# Where a Small Helical Binder Meets a Sporulation Regulator

## The surface the binder covers

The patch of target covered here joins one helix, with the loop leading into it, to a second loop rich in proline. It offers greasy side chains, a tyrosine, a cysteine and a few positive charges. The target is the Stage 0 sporulation protein A homolog from Bacillota, a relative of the response regulator that controls entry into sporulation.

Target sequence: MFRIFLVEDEINLNQILTCYLKKEGWEVRSFTNGQSALQAIEKHPHLWILDIILPDIDGYQLLCSIKEASPDIPVIFMSARDADLDRIMGLEMGSDDYLAKPFLPRELVTCTHRLLERVYKSTEAKKPFINPDCPYIPDEDKRIAHKEG

The binder is a 92-residue minibinder.

Starting design, the first parent sequence: NNLNTEVIPLSERVRRVKAKLRRAARSGKYSTTQVELIYFLADLVEDIREEYGPDFLVTDQDLVDLGREYMEENGITSVEPILNVLREVLGQ

Folding the sequences together gives this model.
Amino acid sequence: MFRIFLVEDEINLNQILTCYLKKEGWEVRSFTNGQSALQAIEKHPHLWILDIILPDIDGYQLLCSIKEASPDIPVIFMSARDADLDRIMGLEMGSDDYLAKPFLPRELVTCTHRLLERVYKSTEAKKPFINPDCPYIPDEDKRIAHKEG
Amino acid sequence: NNLNTEVIPLSERVRRVKAKLRRAARSGKYSTTQVELIYFLADLVEDIREEYGPDFLVTDQDLVDLGREYMEENGITSVEPILNVLREVLGQ
């Protein structure tokens, strides 16, 4: 059973997305802020879904902490701001993906299925380059995933 | 309130409501968060139609009440902000 951690500060969207993800048979734990998510990094879920904009910390900081603990863990980013998307898209997103807000909840489910299949059904090891400032090193092939939606 | 009191089959109510929801999402009147709620509401009304069947007779208010029940049964407890978006869209 896959364990999914969702970080979304808007309570209605948090509950809605949690509902959709749980219906797929995944174990879902949700967080409404970055600090509580940071404390849960040691639980090592199979996938993180993060809002880039959080009330207390930058979602990019959360990403760096997650990747530092688990360099190969897949992350899906949710963002409503073009500048934040540009920053994320400027990274090589190997085992990661993103969704631009607003999106259909089923798009998140589809993206999550695809990413779990790509990461956990593949026998090929992911070899991220460890960046001293951020351990995250995206795969260049992931840059076009958002266009497919 | 502004809700339609007409009693019609659920299939027709859902078709009309989804059309209003789609127009609302594209109208520019709603925040990004509200558009996400509108997207959810479109799925919700379709799920209600599947559960109760196409010939079940409903008003707009009946759909709101069914939406509340559906959300609570699915662990969505902060329902009023979502239902307020639905009511606002129905009143257009």
């Amino acid at each position: 059973m896959f364990r999914i951690f969702l970080v979304e500060d808007e309570i209605n969207l948090n509950q809605i997305l949690t509902c959709y993800l749980k219906k797929e048979g995944w174990e879902v734990r949700s967080f409404t802020n970055g600090q509580s998510a940071l404390q849960a990094i040691e639980k090592h879920p199979h996938l993180w879904i993060l809002d880039i904009i959080l009330p207390d910390i930058d979602g990019y900081q959360l990403l760096c902490s997650i990747k530092e603990a688990s360099p190969d863990i897949p992350v899906i980013f949710m963002s409503a701001r073009d500048a934040d998307l540009d920053r994320i898209m400027g990274l090589e997103m190997g085992s990661d993906d993103y969704l631009a807000k607003p999106f259909l909840p089923r798009e998140l489910v589809t993206c999550t299925h695809r990413l779990l299949e790509r990461v956990y059904k593949s026998t090929e090891a992911k070899k991220p380059f460890i960046n001293p400032d951020c351990p995250y090193i995206p795969d260049e092939d992931k840059r076009i995933a958002h266009k497919e939606g | 309130n502004n809700l339609n009191t007409e009693v019609i089959p659920l299939s027709e109510r859902v078709r009309r409501v989804k059309a209003k929801l789609r127009r609302a999402a594209r109208s520019g009147k709603y925040s990004t968060t509200q558009v996400e709620l509108i997207y959810f509401l479109a799925d919700l009304v379709e799920d209600i139609r599947e559960e109760y069947g196409p010939d079940f007779l409903v008003t707009d208010q009946d759909l709101v009440d069914l939406g509340r029940e559906y959300m609570e049964e699915n662990g969505i407890t902060s329902v009023e902000p979502i239902l307020n978006v639905l009511r606002e869209v129905l009143g257009q």

No binding experiment informs these pages: the structures and the effects of mutations alike are computed predictions.

In the starting model, the binder's helix 2 runs between the two target regions. Its Thr32, Val35, Glu36 and Tyr39 meet the target's loop around Lys101 to Leu104, while its Phe40 and Asp43 reach target Tyr20. Binder helix 3, the loop after it and the start of helix 4 cover the target from Asn12 to Lys23. Each mutant below changes one binder residue in the current parent sequence.

## Helices 2 and 3 and the loop over the target helix

Q: Tyrosine 70 to aspartate places a negative charge on binder helix 3. How does the mutant compare with the starting design?

A: It is far inferior by the score, so the parent sequence stays as it is. Tyr70 hydrogen-bonds to the target's Lys23, but with Asp70 the model no longer settles on a dependable arrangement of the two proteins. Opposite charges attract, so aspartate near a lysine looks reasonable on paper. The contacts don't explain the size of the loss.

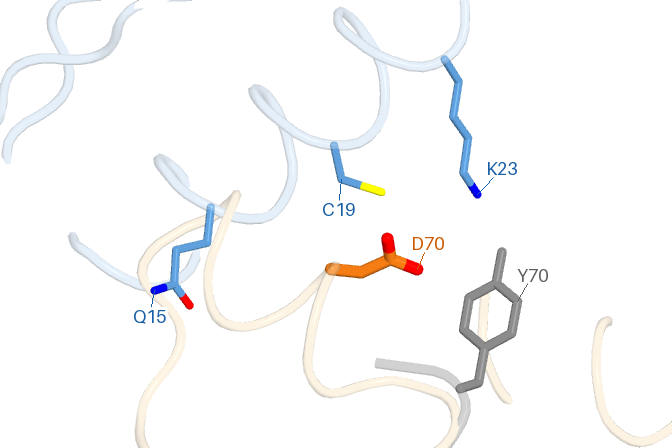
Close-up of tyrosine 70 to aspartate laid onto the earlier design's pose, with the old side chain gray, the new one orange and target residues Gln15, Cys19 and Lys23 blue. Throughout, dashed lines are the polar contacts of just the one model drawn; a bond that most other predictions lack is treated as absent in the text.

Q: Leucine 37 to methionine swaps one greasy side chain for a longer, more flexible one on binder helix 2. What is its effect?

A: The predicted effect is positive, and the mutation is carried forward into the parent sequence. Leu37 makes only marginal contact with the target's Asn12 and Ile16, whereas Met37 packs against Asn12. The added contact may contribute, but it is only a visible difference, not a proven cause.

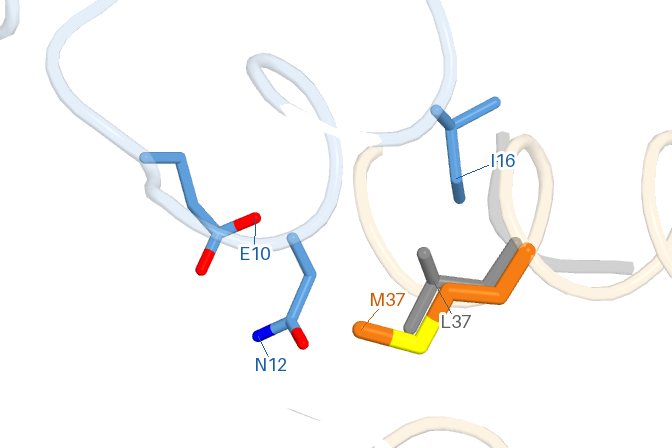
Close-up of leucine 37 to methionine, with target residues Glu10, Asn12 and Ile16.

Q: Isoleucine 76 to aspartate puts a charge in the loop after binder helix 3. Does the complex tolerate it?

A: The mutation is predicted to destabilize the complex severely, and the parent sequence keeps Ile76. That isoleucine packs against the target's Gln15 and Ile16; with Asp76, no reliable placement of the binder emerges. The likely reason is polarity: a charged side chain is a poor partner for greasy Ile16.

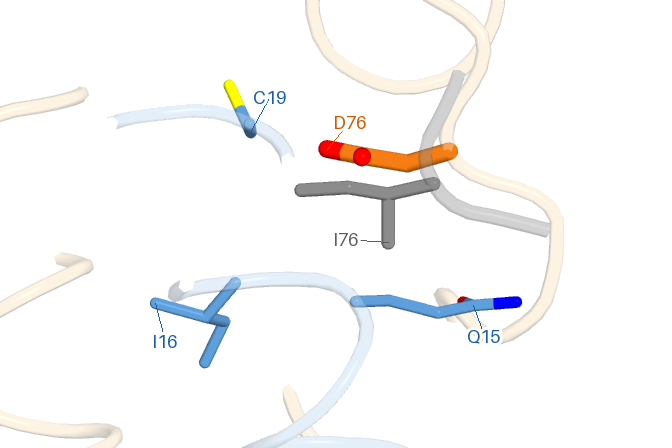
Close-up of isoleucine 76 to aspartate laid onto the earlier design's pose, with target residues Gln15, Ile16 and Cys19.

Q: Asparagine 74 to phenylalanine introduces a large aromatic ring on binder helix 3. Does the extra bulk help?

A: Predicted affinity decreases sharply, and the mutation is dropped. Asn74 packs against the target's Cys19, while Phe74 touches Cys19, Tyr20 and Lys23. The mutant therefore gains contacts at this position and still loses heavily overall. Nothing in the contacts accounts for that, which is a useful warning against judging a mutation by how much it touches.

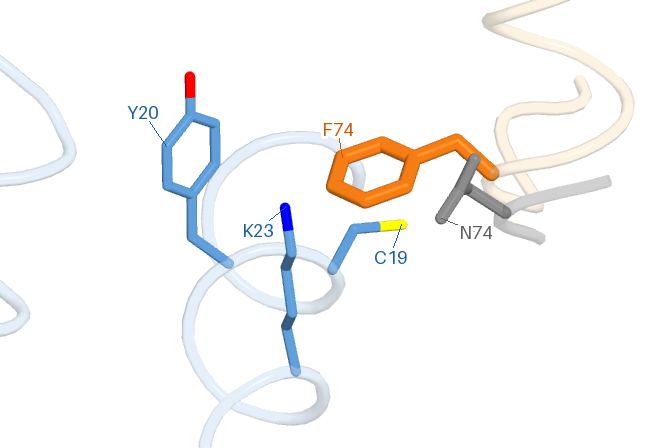
Close-up of asparagine 74 to phenylalanine, with target residues Cys19, Tyr20 and Lys23.

## The proline-rich loop and Lys23

Q: Glutamate 36 to methionine removes a negative charge from binder helix 2. What does the change do?

A: The mutant is superior by the score and becomes the new parent sequence, which now carries Met36 and Met37. Glu36 packs against the target's Leu13 and Pro102; Met36 keeps both and adds Lys101 and Phe103. Nearby, the binder's Tyr39 also gains contact with target Pro105. A plausible reason is that an uncharged, greasy side chain suits leucine, proline and phenylalanine better than a carboxylate does.

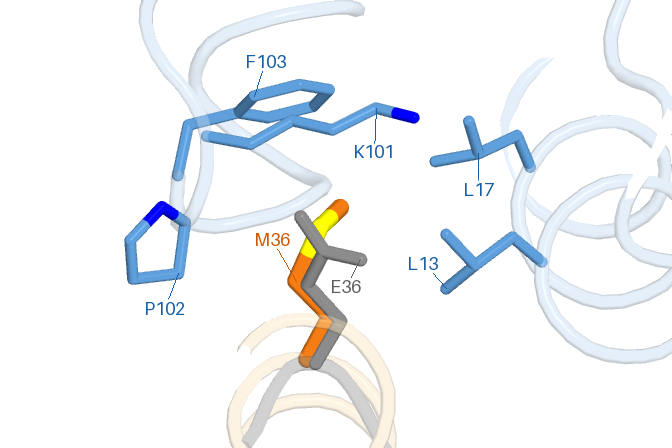
Close-up of glutamate 36 to methionine, with target residues Leu13, Leu17, Lys101, Pro102 and Phe103.

Q: Tyrosine 70 to alanine trims the side chain on binder helix 3 almost to nothing. How much does that matter?

A: The predicted effect is neutral, so the parent sequence is unchanged. Tyr70 hydrogen-bonds to the target's Lys23, and Ala70 has no lasting contact with the target. This one hydrogen bond therefore seems to add little to the predicted affinity. It also suggests that losing the bond is not enough to explain the poor result with aspartate here.

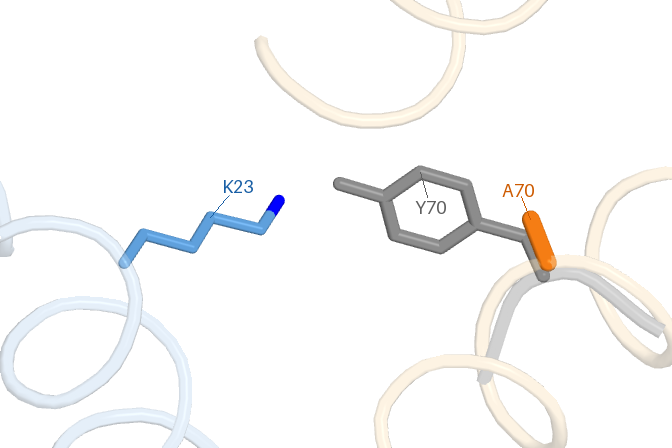
Close-up of tyrosine 70 to alanine, with target residue Lys23.

## The aromatic contact and the loop beside it

Q: Phenylalanine 40 to tyrosine adds a hydroxyl group to an aromatic ring on binder helix 2. Does it shift the prediction?

A: Predicted affinity is essentially unchanged, and Phe40 stays. Both side chains pack against the target's Ile16 and Tyr20. The shared aromatic ring probably preserves the contact, with the hydroxyl bringing neither a clear benefit nor a clear cost.

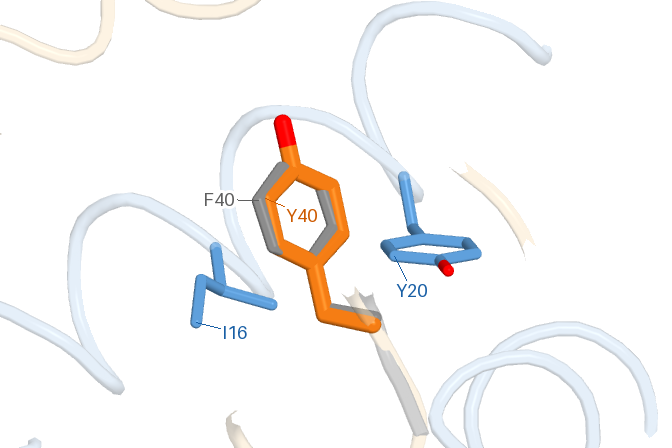
Close-up of phenylalanine 40 to tyrosine, with target residues Ile16 and Tyr20.

Q: Serine 78 to leucine replaces a small polar residue with a greasy one in the binder loop before helix 4. What follows?

A: The mutant scores about level with the parent sequence, which keeps Ser78. Serine packs against the target's Ile11, hydrogen-bonds to Asn12 through its side chain and to Gln15 through its backbone. Leu78 still packs against Ile11, and its backbone now bonds to both Asn12 and Gln15. Binder Ile82 loses its packing on Asn12. The retained backbone bonding may help explain why so little changes.

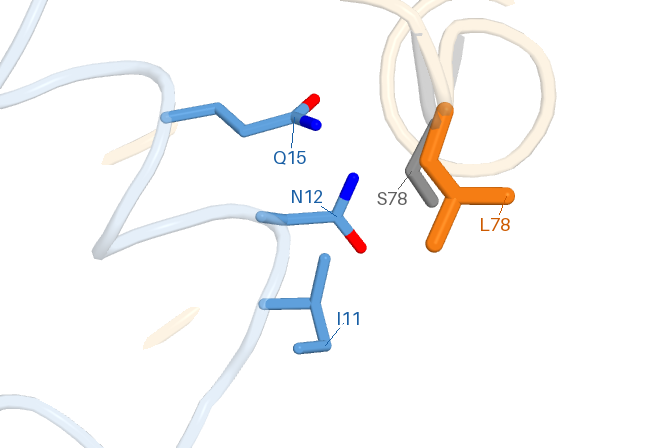
Close-up of serine 78 to leucine, with target residues Ile11, Asn12 and Gln15.

Q: Isoleucine 76 to leucine keeps the size and greasiness of this loop residue but changes its shape. Is the shape critical?

A: Apparently not, since the mutation is predicted to neither stabilize nor destabilize the complex noticeably. The parent sequence retains Ile76. Isoleucine packs against the target's Gln15 and Ile16, and leucine against Gln15 and Cys19. A greasy side chain of similar size seems able to exchange one neighbour for another here.

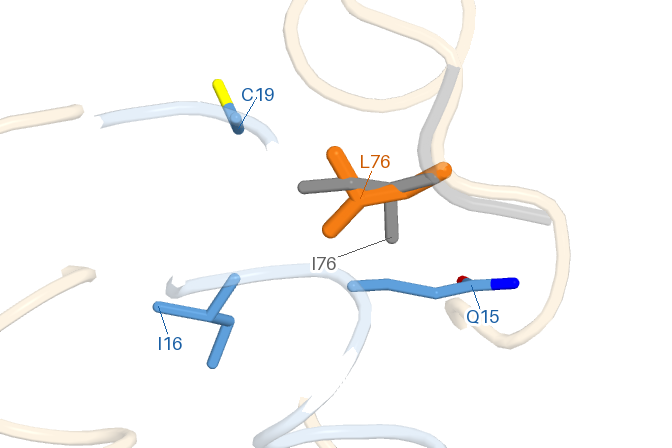
Close-up of isoleucine 76 to leucine, with target residues Gln15, Ile16 and Cys19.

Q: Phenylalanine 40 to valine leaves a greasy side chain on binder helix 2 but removes the ring. Is greasiness enough?

A: The mutant is far inferior by the score, and it is set aside. Phe40 packs against the target's Ile16 and Tyr20; Val40 keeps only Ile16. Further away, binder Asp47 loses a salt bridge with target Lys23, and binder Ser78 loses its packing on Ile11. Valine is probably too small to replace the aromatic ring, although the other losses may share in the effect.

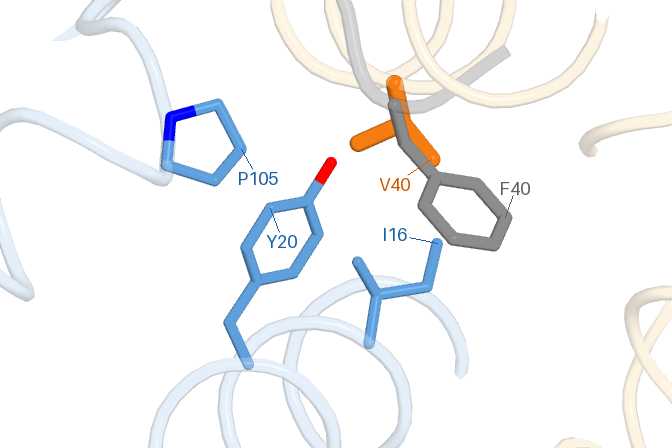
Close-up of phenylalanine 40 to valine, with target residues Ile16, Tyr20 and Pro105.

Q: Methionine 37 to isoleucine revisits helix 2 with a more compact greasy side chain. Does the flexible one have an advantage?

A: No clear one appears: the predicted effect is neutral, and Met37 remains. Met37 packs against the target's Asn12, while Ile37 only grazes Asn12 and Ile16. At the same time, the backbone of binder Ser78 gains a hydrogen bond to Asn12. That gain may offset the weaker packing, but the result also means that contact with Asn12 cannot firmly explain why methionine outscores leucine.

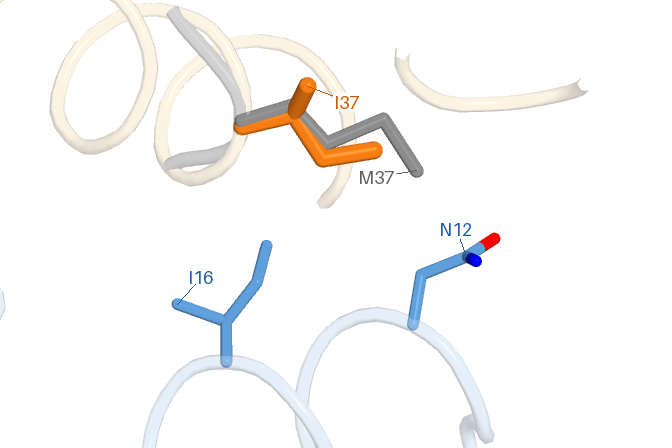
Close-up of methionine 37 to isoleucine, with target residues Asn12 and Ile16.

## Two aromatic positions at the rim

Q: Tyrosine 70 to tryptophan puts a larger ring on binder helix 3. Does it do better?

A: By the score it is neither superior nor inferior, and Tyr70 is kept. The hydrogen bond to the target's Lys23 gives way to packing against Cys19 and Lys23. Binder Asn74 gains a hydrogen bond to Lys23 but loses its packing on Cys19, and Asp47 loses its salt bridge with Lys23. These gains and losses may roughly cancel.

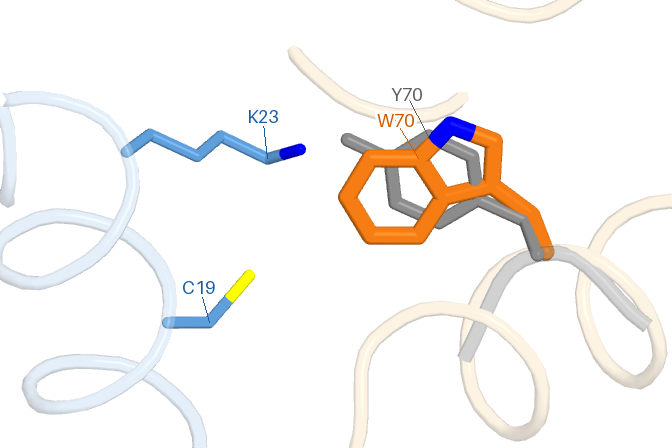
Close-up of tyrosine 70 to tryptophan, with target residues Cys19 and Lys23.

Q: Tyrosine 39 to tryptophan enlarges an aromatic residue on binder helix 2. How does the proline-rich loop respond?

A: Predicted affinity barely moves, so the parent sequence keeps Tyr39. Tyrosine packs against the target's Pro102, Phe103, Leu104 and Pro105, but tryptophan packs only against Leu104. So much lost contact would suggest a penalty, and the contacts don't show why none appears.

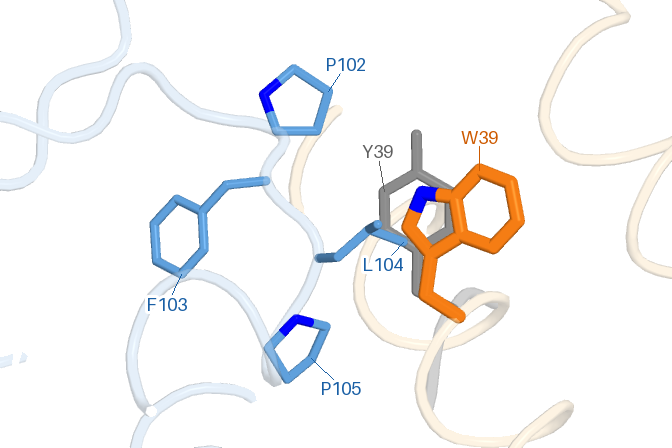
Close-up of tyrosine 39 to tryptophan, with target residues Pro102, Phe103, Leu104 and Pro105.

## The loop beside Gln15

Q: Glycine 75 to threonine gives a side chain to a bare position in the loop after binder helix 3. Is there anything to gain?

A: The predicted effect is negligible, and Gly75 stays. Glycine and threonine alike make only a faint contact with the target's Gln15. With so little touching the target, a small effect is unsurprising.

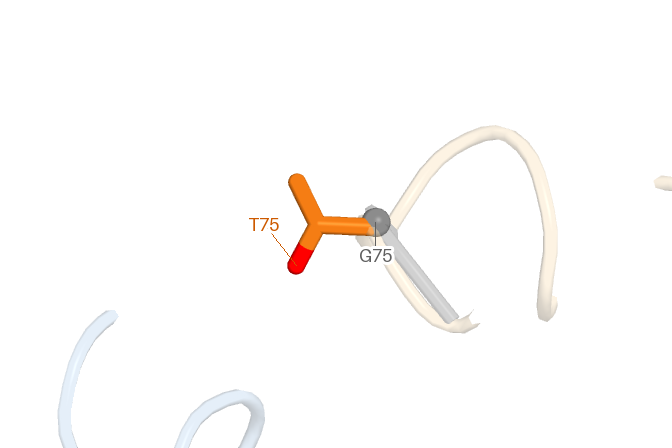
Close-up of glycine 75 to threonine, where no target residue is close enough to be drawn.

Q: Glycine 75 to glutamine tries a longer polar side chain in the same place. Can length find a partner?

A: The mutant again scores much like the parent sequence, which is left alone. Despite its reach, Gln75 has the same slight contact with target Gln15 as glycine does. The position seems to sit at the margin of the interface.

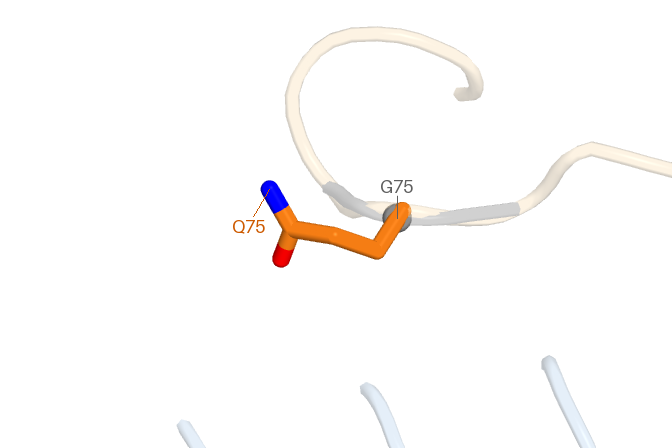
Close-up of glycine 75 to glutamine, where no target residue is close enough to be drawn.

Q: Isoleucine 76 to alanine keeps this loop residue nonpolar but cuts it short. Does the smaller side chain suffice?

A: The mutation is predicted to destabilize the complex, and Ile76 is retained. Ile76 packs against the target's Gln15 and Ile16; Ala76 has only a light touch on Gln15. Binder Asn74 also loses its packing on Cys19. Alanine is probably too small to hold the greasy contact.

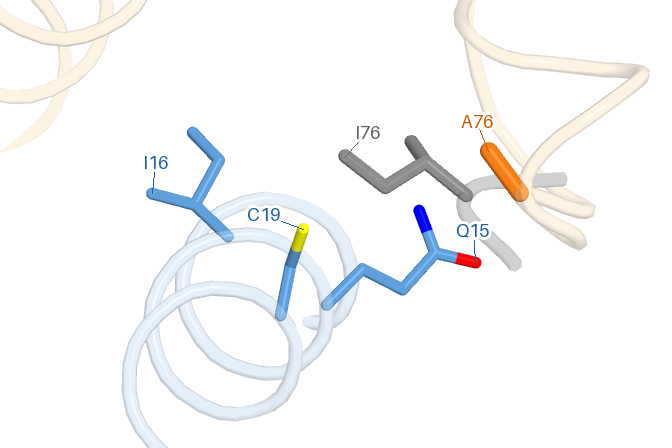
Close-up of isoleucine 76 to alanine, with target residues Gln15, Ile16 and Cys19.

## What this target wants from a binder

The best design overall is the parent sequence with two mutations, glutamate 36 to methionine and leucine 37 to methionine. It is predicted to be far superior to the starting design.

Final design: NNLNTEVIPLSERVRRVKAKLRRAARSGKYSTTQVMMIYFLADLVEDIREEYGPDFLVTDQDLVDLGREYMEENGITSVEPILNVLREVLGQ

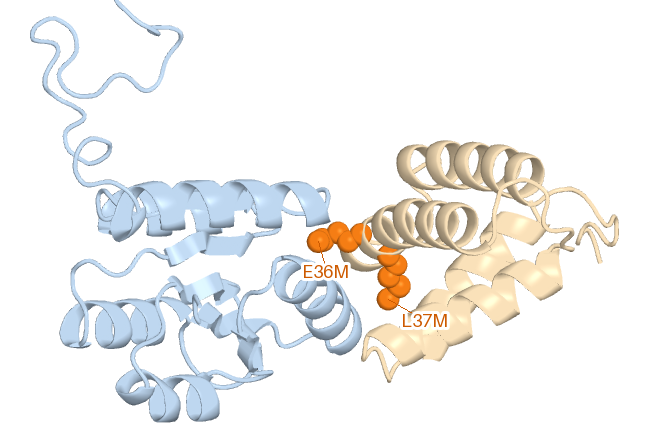
The whole final complex, with the target pale blue, the binder pale orange and the side chains that differ from the start shown as orange spheres.

The predictions favor a greasy, uncharged residue at binder position 36, facing the target's Leu13, Pro102 and Phe103. At position 37 they prefer methionine to leucine, with isoleucine about equal to methionine, so the reason for the gain stays open. Position 40 calls for an aromatic ring against target Ile16 and Tyr20: phenylalanine and tyrosine serve equally, while valine fails badly. Position 76 needs a mid-sized greasy side chain beside Gln15 and Ile16. Isoleucine or leucine will do, alanine is too small, and aspartate is the one to avoid.

Other positions are more forgiving. Position 70 accepts tyrosine, tryptophan or alanine, but not aspartate. Position 39 takes tyrosine or tryptophan, position 78 serine or leucine, and position 75 glycine, threonine or glutamine. At position 74, asparagine is far better than phenylalanine, even though phenylalanine touches more of the target.

Binder Asp43 is untested, but its modelled hydrogen bond to target Tyr20 and salt bridge with Arg106 make it a sensible residue to keep. The broader lesson is to match greasy with greasy, keep new charges away from Ile16, and treat a longer list of contacts as a clue rather than a verdict.